# Redesigning a nanobody's loops against a bacterial acetyltransferase

An arginine stands on one strand of the ribosomal-protein-alanine N-acetyltransferase from Legionellales, just where two loops of a designed nanobody met its surface. Around it lie aromatic rings, acids and exposed backbone. All structures and changes in binding described here were predicted, not measured.

Target sequence: MNHDIPIVIRPMQSRDVPVVTQIAKMVMPYSWSESIFQDCLQGDYQAWVMQQGSLDIANAVLGFIVSLVQVGEGQILKVAIRQRVQGQGYGRQLVEHALTKMQQDINRIFLEVRISNSQALAFYQSLGFKAVGQRRDYYRTDDGREDAVIMEKVIEHQTN

Starting nanobody: QVKLEESGGGLVQAGRSLRLSCAASEHELRFYTMGWFRQAPGKERESVAVISGSGDRTSYADSVKGRFTISRDNAKKTLYLQMNSLKPEDTAVYYCAARSFGFIGFRSWGQGTQVTVSS

The two are predicted to dock like this:
Amino acid sequence: MNHDIPIVIRPMQSRDVPVVTQIAKMVMPYSWSESIFQDCLQGDYQAWVMQQGSLDIANAVLGFIVSLVQVGEGQILKVAIRQRVQGQGYGRQLVEHALTKMQQDINRIFLEVRISNSQALAFYQSLGFKAVGQRRDYYRTDDGREDAVIMEKVIEHQTN
Amino acid sequence: QVKLEESGGGLVQAGRSLRLSCAASEHELRFYTMGWFRQAPGKERESVAVISGSGDRTSYADSVKGRFTISRDNAKKTLYLQMNSLKPEDTAVYYCAARSFGFIGFRSWGQGTQVTVSS
Repeated sequence: MNHDIPIVIRPMQSRDVPVVTQIAKMVMPYSWSESIFQDCLQGDYQAWVMQQGSLDIANAVLGFIVSLVQVGEGQILKVAIRQRVQGQGYGRQLVEHALTKMQQDINRIFLEVRISNSQALAFYQSLGFKAVGQRRDYYRTDDGREDAVIMEKVIEHQTN
Repeated sequence: QVKLEESGGGLVQAGRSLRLSCAASEHELRFYTMGWFRQAPGKERESVAVISGSGDRTSYADSVKGRFTISRDNAKKTLYLQMNSLKPEDTAVYYCAARSFGFIGFRSWGQGTQVTVSS
């Protein structure tokens, strides 16, 4: 008998911000504050949570993604998955969801990755992103700074 | 941190033109969305025009469409605002702003330049 509890991706709401902030703090350095996540619930931002089962169950949130569309250009700003459930394709599902929802009149989507993060670089390459630039000494490290790689995915629109 | 410095503001008669410039301190300016914002006395700061990192996409406030043109020269690290057919209601402090790719919101701002349009 299979007990698979469905995974749901839904819009992030203000009530999710505390748990989203906690997830970010646990899995990434120099994470955003609650007030920054609140700002991403409006304007040109789209913020999504991934959860297991009904949203009425506390702490069901597994991860989140924040994206932006501005002046015809898309960006993936943050994506995180709880450490316990990493390596199961959930990050890919979140990113693919965000890419699908960044419809409209966009031609390109950008993101930034630490140059040392070979896993993330390979992951985004598998989604059709490619390196197009580099920002010197952009990210903090324990003993200095490291470069960011700027990656771009070109969006091909079908004429219908 | 991107340092931004506006120039080209001043007093101008209604119906005339003015061109604002903004010098930026960033070598890779193409990875910044840039914009012009303005704040009139007693009013909230508002977006005037926004331009993509490459310069191929633009957006304008309805009040300035057809009169104002935003442009950029990434090699010269400069943002421009051509303001034609100026009206008294265009009187404001104009700010150059930049949003780095990967960051929330416009976080780099110039000091502002005053534009005053007399009737």

Numbering runs sequentially along each chain, not by an antibody scheme. That arginine, the target's Arg135, initially hydrogen-bonded to the binder's CDR1 and CDR3, while CDR2 lay by the target's Val71 and Glu73. Every substitution below was made in the binder, and each design was compared with the working design, the best so far.

## Phe31 to Leu, Phe103 to Ile

Once these substitutions were in the sequence, predicted affinity was far lower. Phe31 in CDR1 had rested against the target's Val132, Gly133 and Ile150, and Phe103 in CDR3 against its Tyr138. With both rings gone, the binder could not be placed reliably, leaving the cause open.

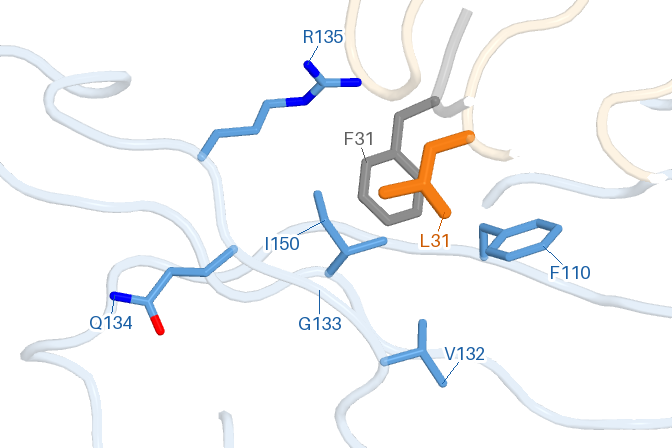
Phe31 to Leu near the target's Val132, Gly133 and Ile150, with the old side chain gray, the new one orange and target residues blue. Each close-up shows one of several predicted models, with close polar atoms joined by dashes; some don't hold up in repeat predictions, and the text doesn't count them.

## Phe31 to Ile, Ile51 to Tyr

Here's what this pair did: it sharply lowered predicted affinity. Again no trustworthy complex emerged. Ile51 in CDR2 had only grazed the target's Val71, so suspicion fell on position 31, where a branched chain may substitute poorly for a flat ring.

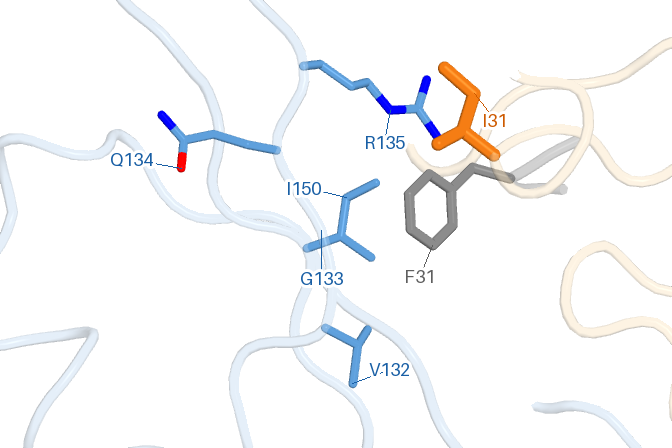
Phe31 to Ile beside the target's Val132, Gly133 and Ile150.

## Tyr32 to Ile, Ser52 to Phe

Applied to the working design, these substitutions strongly disfavored binding in the prediction. Tyr32 in CDR1 had brushed the target's Arg135, and Ser52 in CDR2 had sat against its Glu73. A bulky ring might crowd that acid, but the modelled complex was too uncertain to tell.

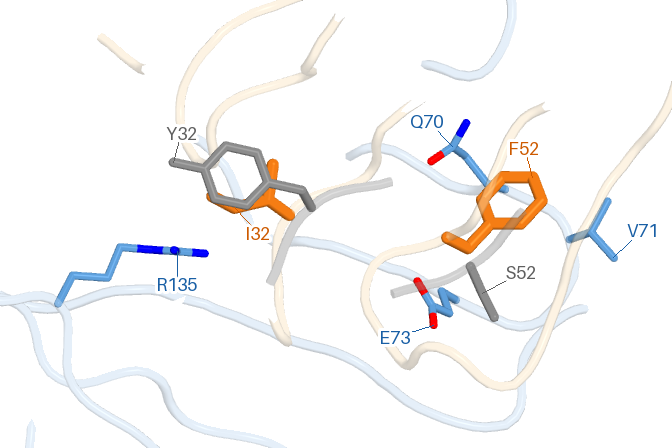
Ser52 to Phe and Tyr32 to Ile, with the target's Glu73 and Arg135.

## Gly102 to Ser, Ile104 to Val

The computed binding outlook for this CDR3 pair was positive. Gly102 had made a backbone hydrogen bond to the target's Gln75, whereas serine bonded to Glu112 and Tyr139 and touched Tyr138. Val104 kept isoleucine's contacts with the target's Trp32, Cys40 and Tyr45, adding Ile36.

Nearby, the binder's Tyr32 gained a hydrogen bond to Arg135 as Ser100 and Phe101 lost theirs. The new hydroxyl and smaller hydrophobe may both have helped, and both were carried forward.

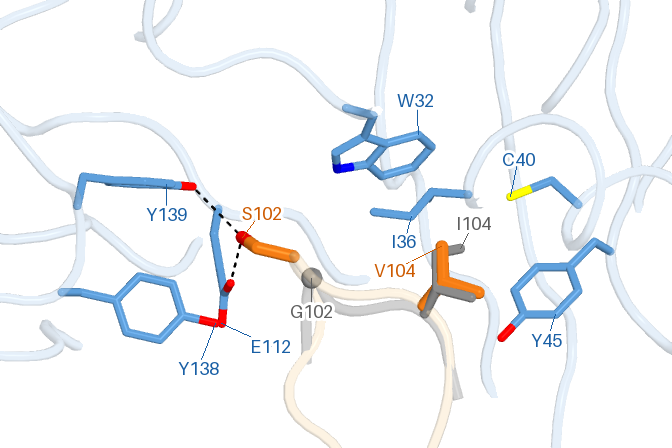
Ile104 to Val and Gly102 to Ser among the target's Trp32, Tyr45, Glu112 and Tyr139.

## Arg30 to Phe, Ser102 to Thr

With these substitutions, the modelled association deteriorated badly. Position 30 in CDR1 traded a hydrogen bond to the target's Val132 backbone for contact with Phe110. Thr102 bonded to Tyr138 but lost serine's bonds to Glu112 and Tyr139, perhaps because its extra methyl misaligned the loop.

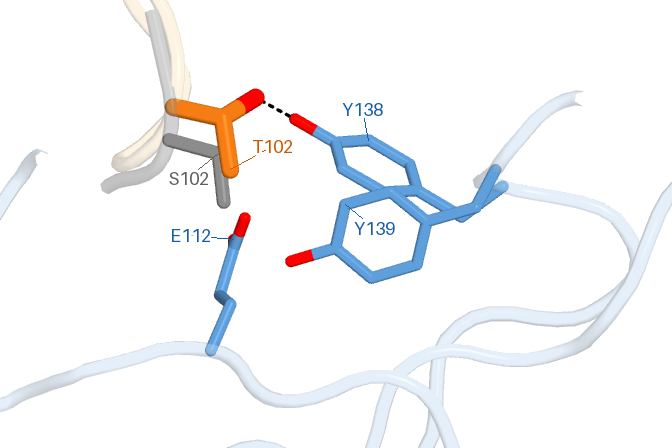
Ser102 to Thr beside the target's Glu112, Tyr138 and Tyr139.

## Arg30 to Pro, Arg57 to Phe

Once both arginines were replaced, predicted affinity was lower. Pro30 made no lasting target contact. Phe57 in CDR2 lay against the target's Val71 and Gly72 but could not reproduce arginine's hydrogen bond to the Asp105 backbone. Hydrophobic contact apparently did not repay the lost polar links.

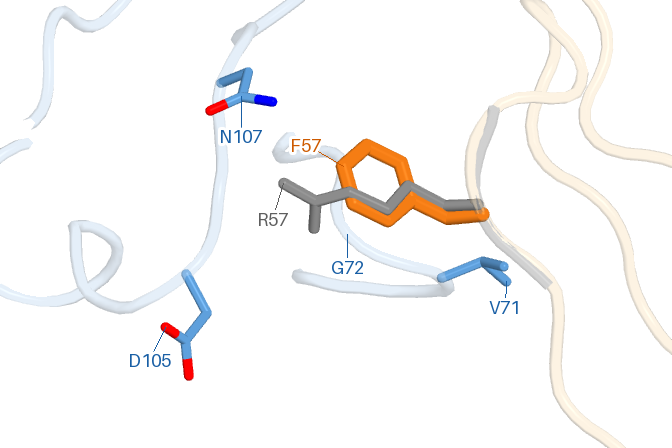
Arg57 to Phe near the target's Val71, Gly72 and Asp105.

## Tyr32 to Glu, Val50 to Met

These substitutions lowered predicted affinity. Glu32 formed a salt bridge with the target's Arg135, and Met50 in CDR2 reached Gln70 as well as Val71. However, the binder's Phe31 lost its backbone bond to Arg135, and Arg99 its bond to Gln75. An attractive charge pair may not offset disturbed neighbors.

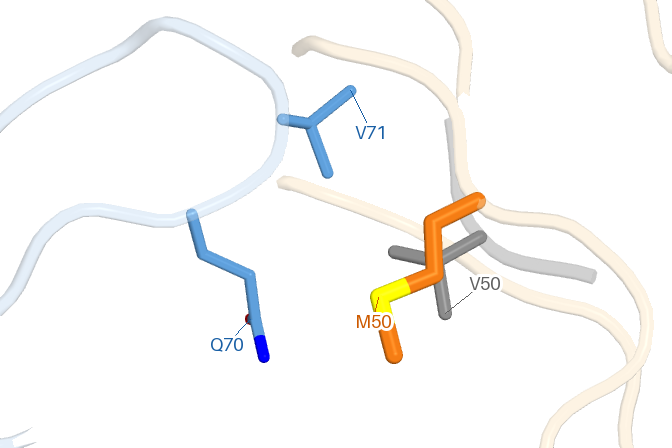
Val50 to Met beside the target's Gln70 and Val71.

## Glu28 to Asp, Phe103 to Ile

Applied to the working design, this pair favored binding in the prediction, and it was kept. Neither acid at CDR1 position 28 held a steady contact, and Ile103 met the target's Tyr138 as phenylalanine had. The binder's Ser102 switched a hydrogen bond from Tyr139 to Tyr138.

Those contacts hardly explained the gain. Still, isoleucine's acceptability here pointed to Leu31 as the likelier problem in the first design.

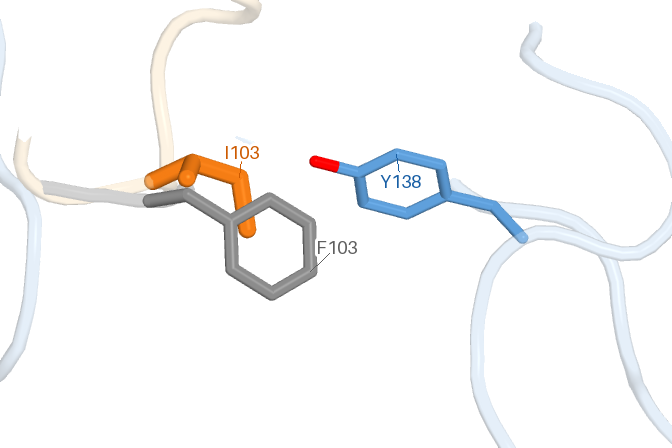
Phe103 to Ile next to the target's Tyr138.

## Arg99 to Gln, Phe101 to Tyr

The computed binding outlook for these CDR3 substitutions was negative. The shorter Gln99 lost arginine's hydrogen bonds to the target's Gln70 and Gln75. Tyr101 kept the ring's contacts with Gln75, Phe110, Glu112 and Ile150, but both it and Ser102 lost their backbone bonds to Glu112, suggesting a shifted loop.

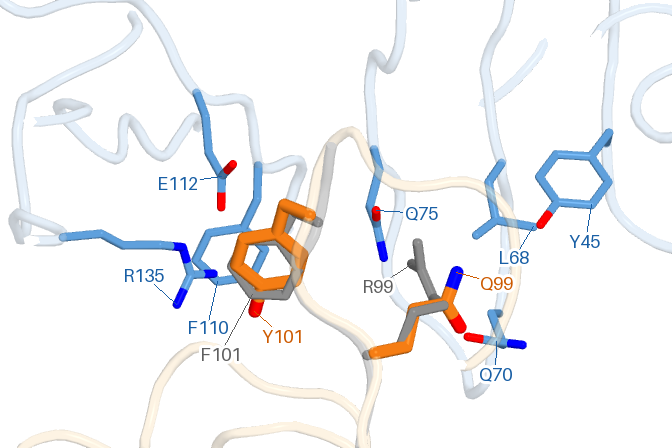
Phe101 to Tyr and Arg99 to Gln, with the target's Gln70, Gln75, Phe110 and Glu112.

## Tyr32 to Ala, Phe106 to His

With this pair, the modelled association weakened greatly. Ala32 scarcely reached the target's Arg135, and the binder's Phe31 lost its backbone bond there too. His106 in CDR3 gave up a light contact with Gln70. New hydrogen bonds from CDR2 to the target's Glu73 evidently did not compensate.

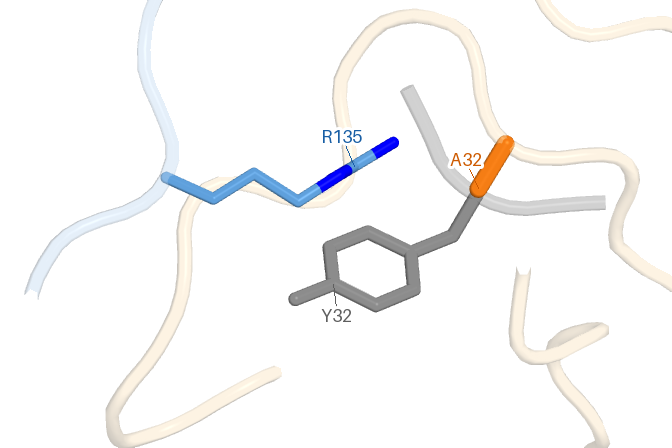
Tyr32 to Ala opposite the target's Arg135.

## Phe31 to Tyr, Ile103 to Glu

Once these substitutions were in place, predicted affinity was higher, and both joined the working design. Tyr31 preserved the ring's contacts with the target's Phe110, Val132, Gly133 and Ile150 and added a hydrogen bond to the Val132 backbone. Glu103 merely skimmed Leu77 and Tyr138. The added hydroxyl offered a plausible explanation, though it was not tested alone.

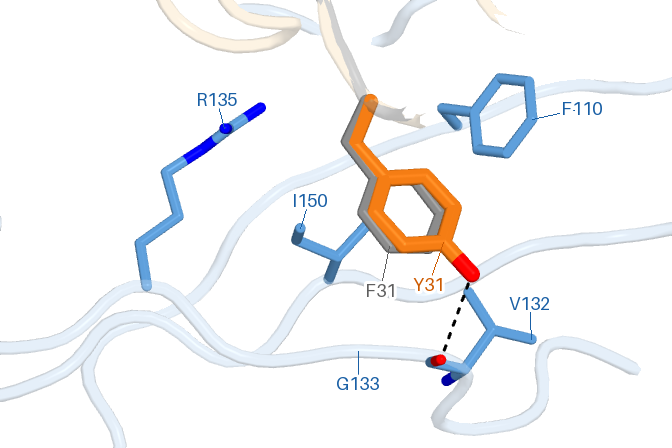
Phe31 to Tyr against the target's Phe110, Val132, Gly133 and Ile150.

## Ser102 to Asp, Gly105 to Ile

Here's what these CDR3 substitutions did: they cut predicted affinity severely. No dependable binding arrangement remained. Aspartate would put negative charge where serine had met the target's Glu112, so repulsion was a reasonable guess. Replacing Gly105, whose backbone had bonded to the target's Tyr45, may also have mattered.

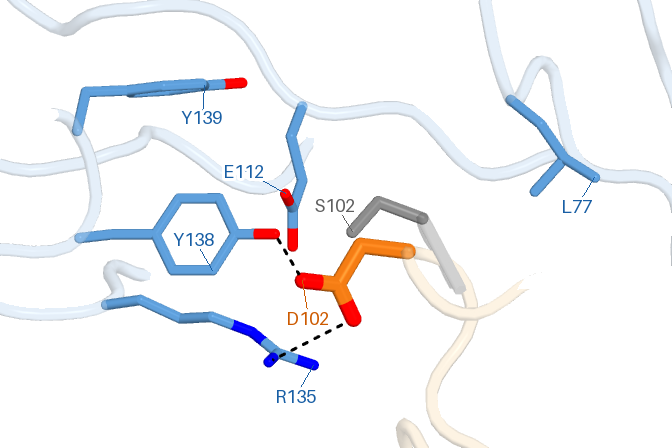
Ser102 to Asp near the target's Glu112, Arg135 and Tyr138.

## Tyr31 to Gln, Phe106 to Ile

Applied to the working design, this pair heavily disfavored predicted binding. The binder's position became uncertain. Glutamine can hydrogen-bond but lacks the flat face tyrosine had laid over the target's Val132 and Gly133. Phe106, by then resting against the target's Gln70, also lost its ring.

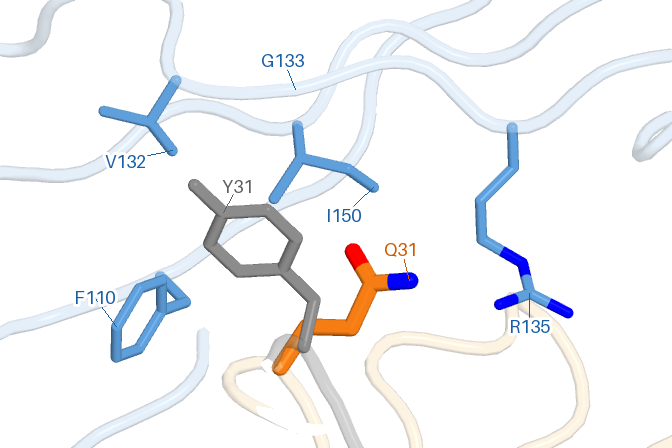
Tyr31 to Gln beside the target's Val132, Gly133 and Ile150.

## Ser52 to Arg, Phe101 to Tyr

The computed binding outlook here was strongly negative. Arg52 formed no salt bridge with the target's Glu73 and leaned on Gln70 instead. The binder's Val50 lost contact with Val71, and Tyr32 its hydrogen bond to Arg135. Tyr101 retained phenylalanine's contacts, making bulk at position 52 the likelier cause.

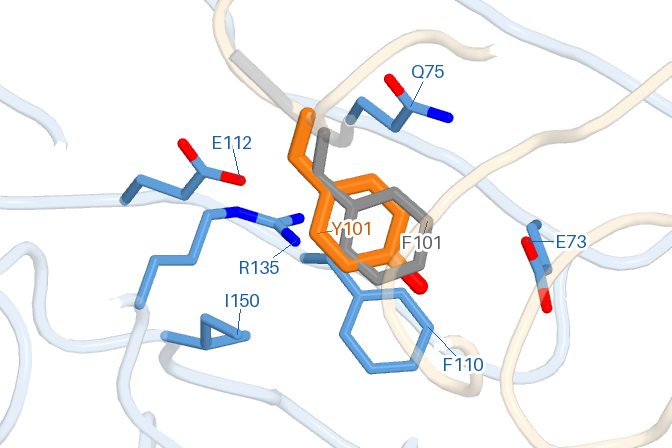
Phe101 to Tyr among the target's Gln75, Phe110, Glu112 and Ile150.

## Ile51 to Ala, Ser52 to His

With these substitutions, the modelled association deteriorated markedly. Ala51 lost a faint contact with the target's Val71, while His52 left Glu73 to hydrogen-bond with Gln70. As with Arg52, the binder's Val50 and Tyr32 lost interactions, again suggesting that a larger residue displaced the binder.

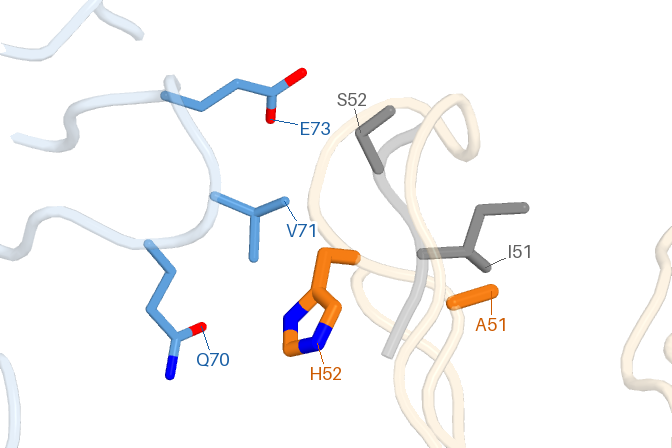
Ser52 to His and Ile51 to Ala near the target's Gln70, Val71 and Glu73.

## Ser54 to Thr, Phe106 to Asn

Once this pair was introduced, predicted affinity was far lower. There was no reliable complex to inspect. Ser54 in CDR2 had only brushed the target's Arg108, and Phe106 had touched its Gln70. Those contacts explained little, although Phe106 might also support its own loop.

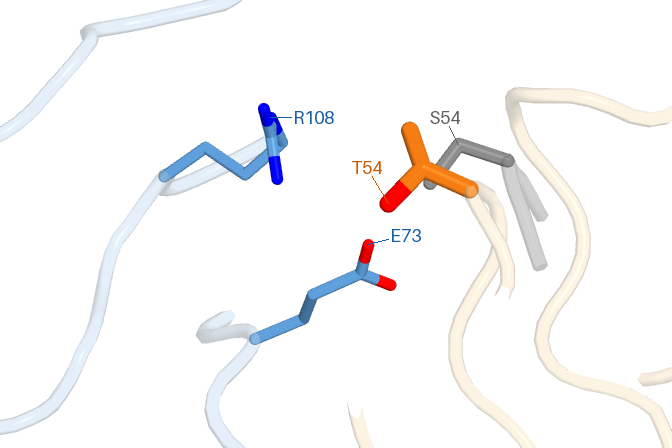
Ser54 to Thr near the target's Glu73 and Arg108.

## Tyr32 to Gln, Ser54 to Arg

These substitutions lowered predicted affinity steeply. Gln32 kept tyrosine's hydrogen bond to the target's Arg135, but the binder's Tyr31 lost its backbone bond there. Arg54 gained a salt bridge to the target's Glu152 while pressing against the like-charged Arg108, which may have outweighed the benefit.

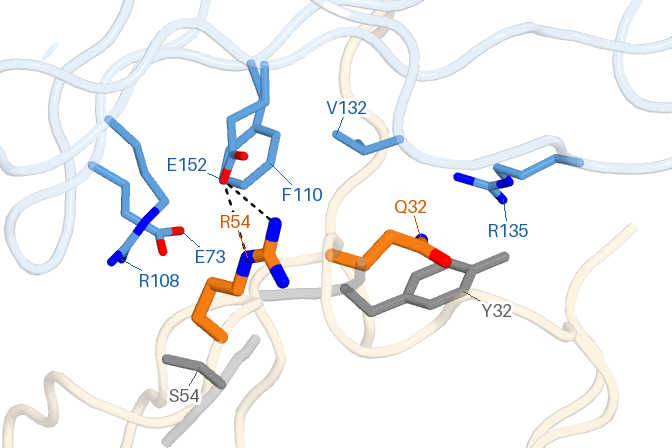
Ser54 to Arg and Tyr32 to Gln, with the target's Arg108, Arg135 and Glu152.

## Tyr31 to Phe, Gly105 to Trp

Applied to the working design, this pair was roughly neutral for predicted binding and was not adopted. Phe31 lost the hydrogen bond to the target's Val132 and contact with Phe110. Trp105 reached the target's helical Ile36 and Asp39, while the binder's Val104 took over the backbone bond to Tyr45. Gains and losses may have cancelled.

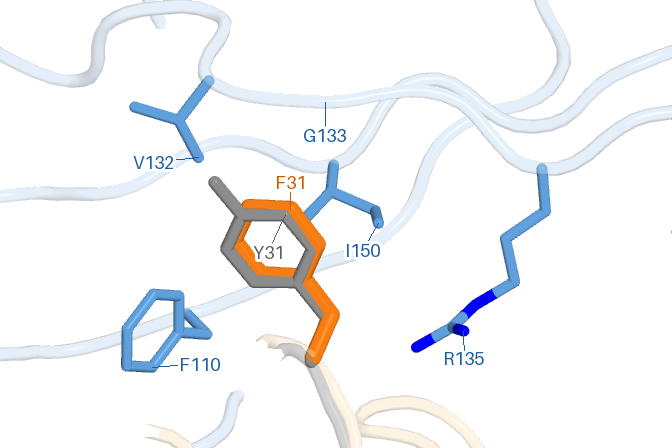
Tyr31 to Phe beside the target's Phe110, Val132 and Gly133.

## The resulting nanobody

The best design carried Glu28 to Asp, Phe31 to Tyr, Gly102 to Ser, Phe103 to Glu and Ile104 to Val. It was predicted to bind far better than the start, with a confidently modelled interface.

Final sequence: QVKLEESGGGLVQAGRSLRLSCAASEHDLRYYTMGWFRQAPGKERESVAVISGSGDRTSYADSVKGRFTISRDNAKKTLYLQMNSLKPEDTAVYYCAARSFSEVGFRSWGQGTQVTVSS

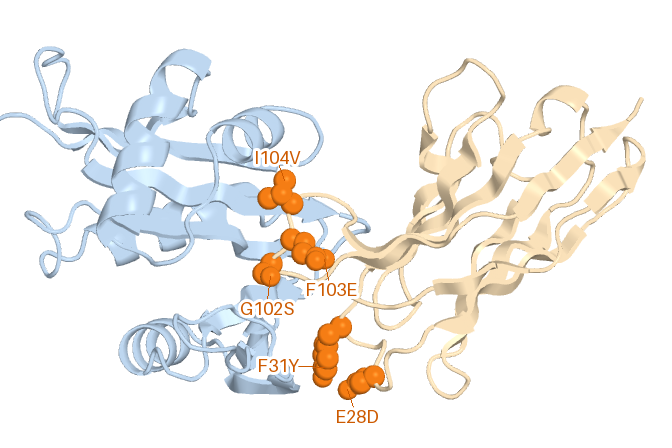
The final complex, with the target pale blue, the binder pale orange and side chains differing from the start as orange spheres.

## What this target wants

Because substitutions came in pairs, individual preferences remain inferences. In CDR1, the predictions favored an aromatic ring at 31, probably best as tyrosine, over the target's Val132, Gly133 and Ile150, with Tyr32 against Arg135.

In CDR3, they favored Arg99 reaching the target's Gln70 and Gln75, Phe101 against Phe110, a small neutral serine at 102 beside Glu112, and a compact hydrophobe at 104 by Trp32 and Tyr45. Position 103 was permissive, and 105 accommodated glycine or tryptophan. In CDR2, they favored a small residue at 52 and Arg57 bonding to the target's backbone, in designs that also paired Asp56 with the target's Arg108.

The predictions argued against nonaromatic residues at 31, bulk at 52, branching or negative charge at 102, positive charge at 54, and replacing Arg30, Tyr32 or Phe106.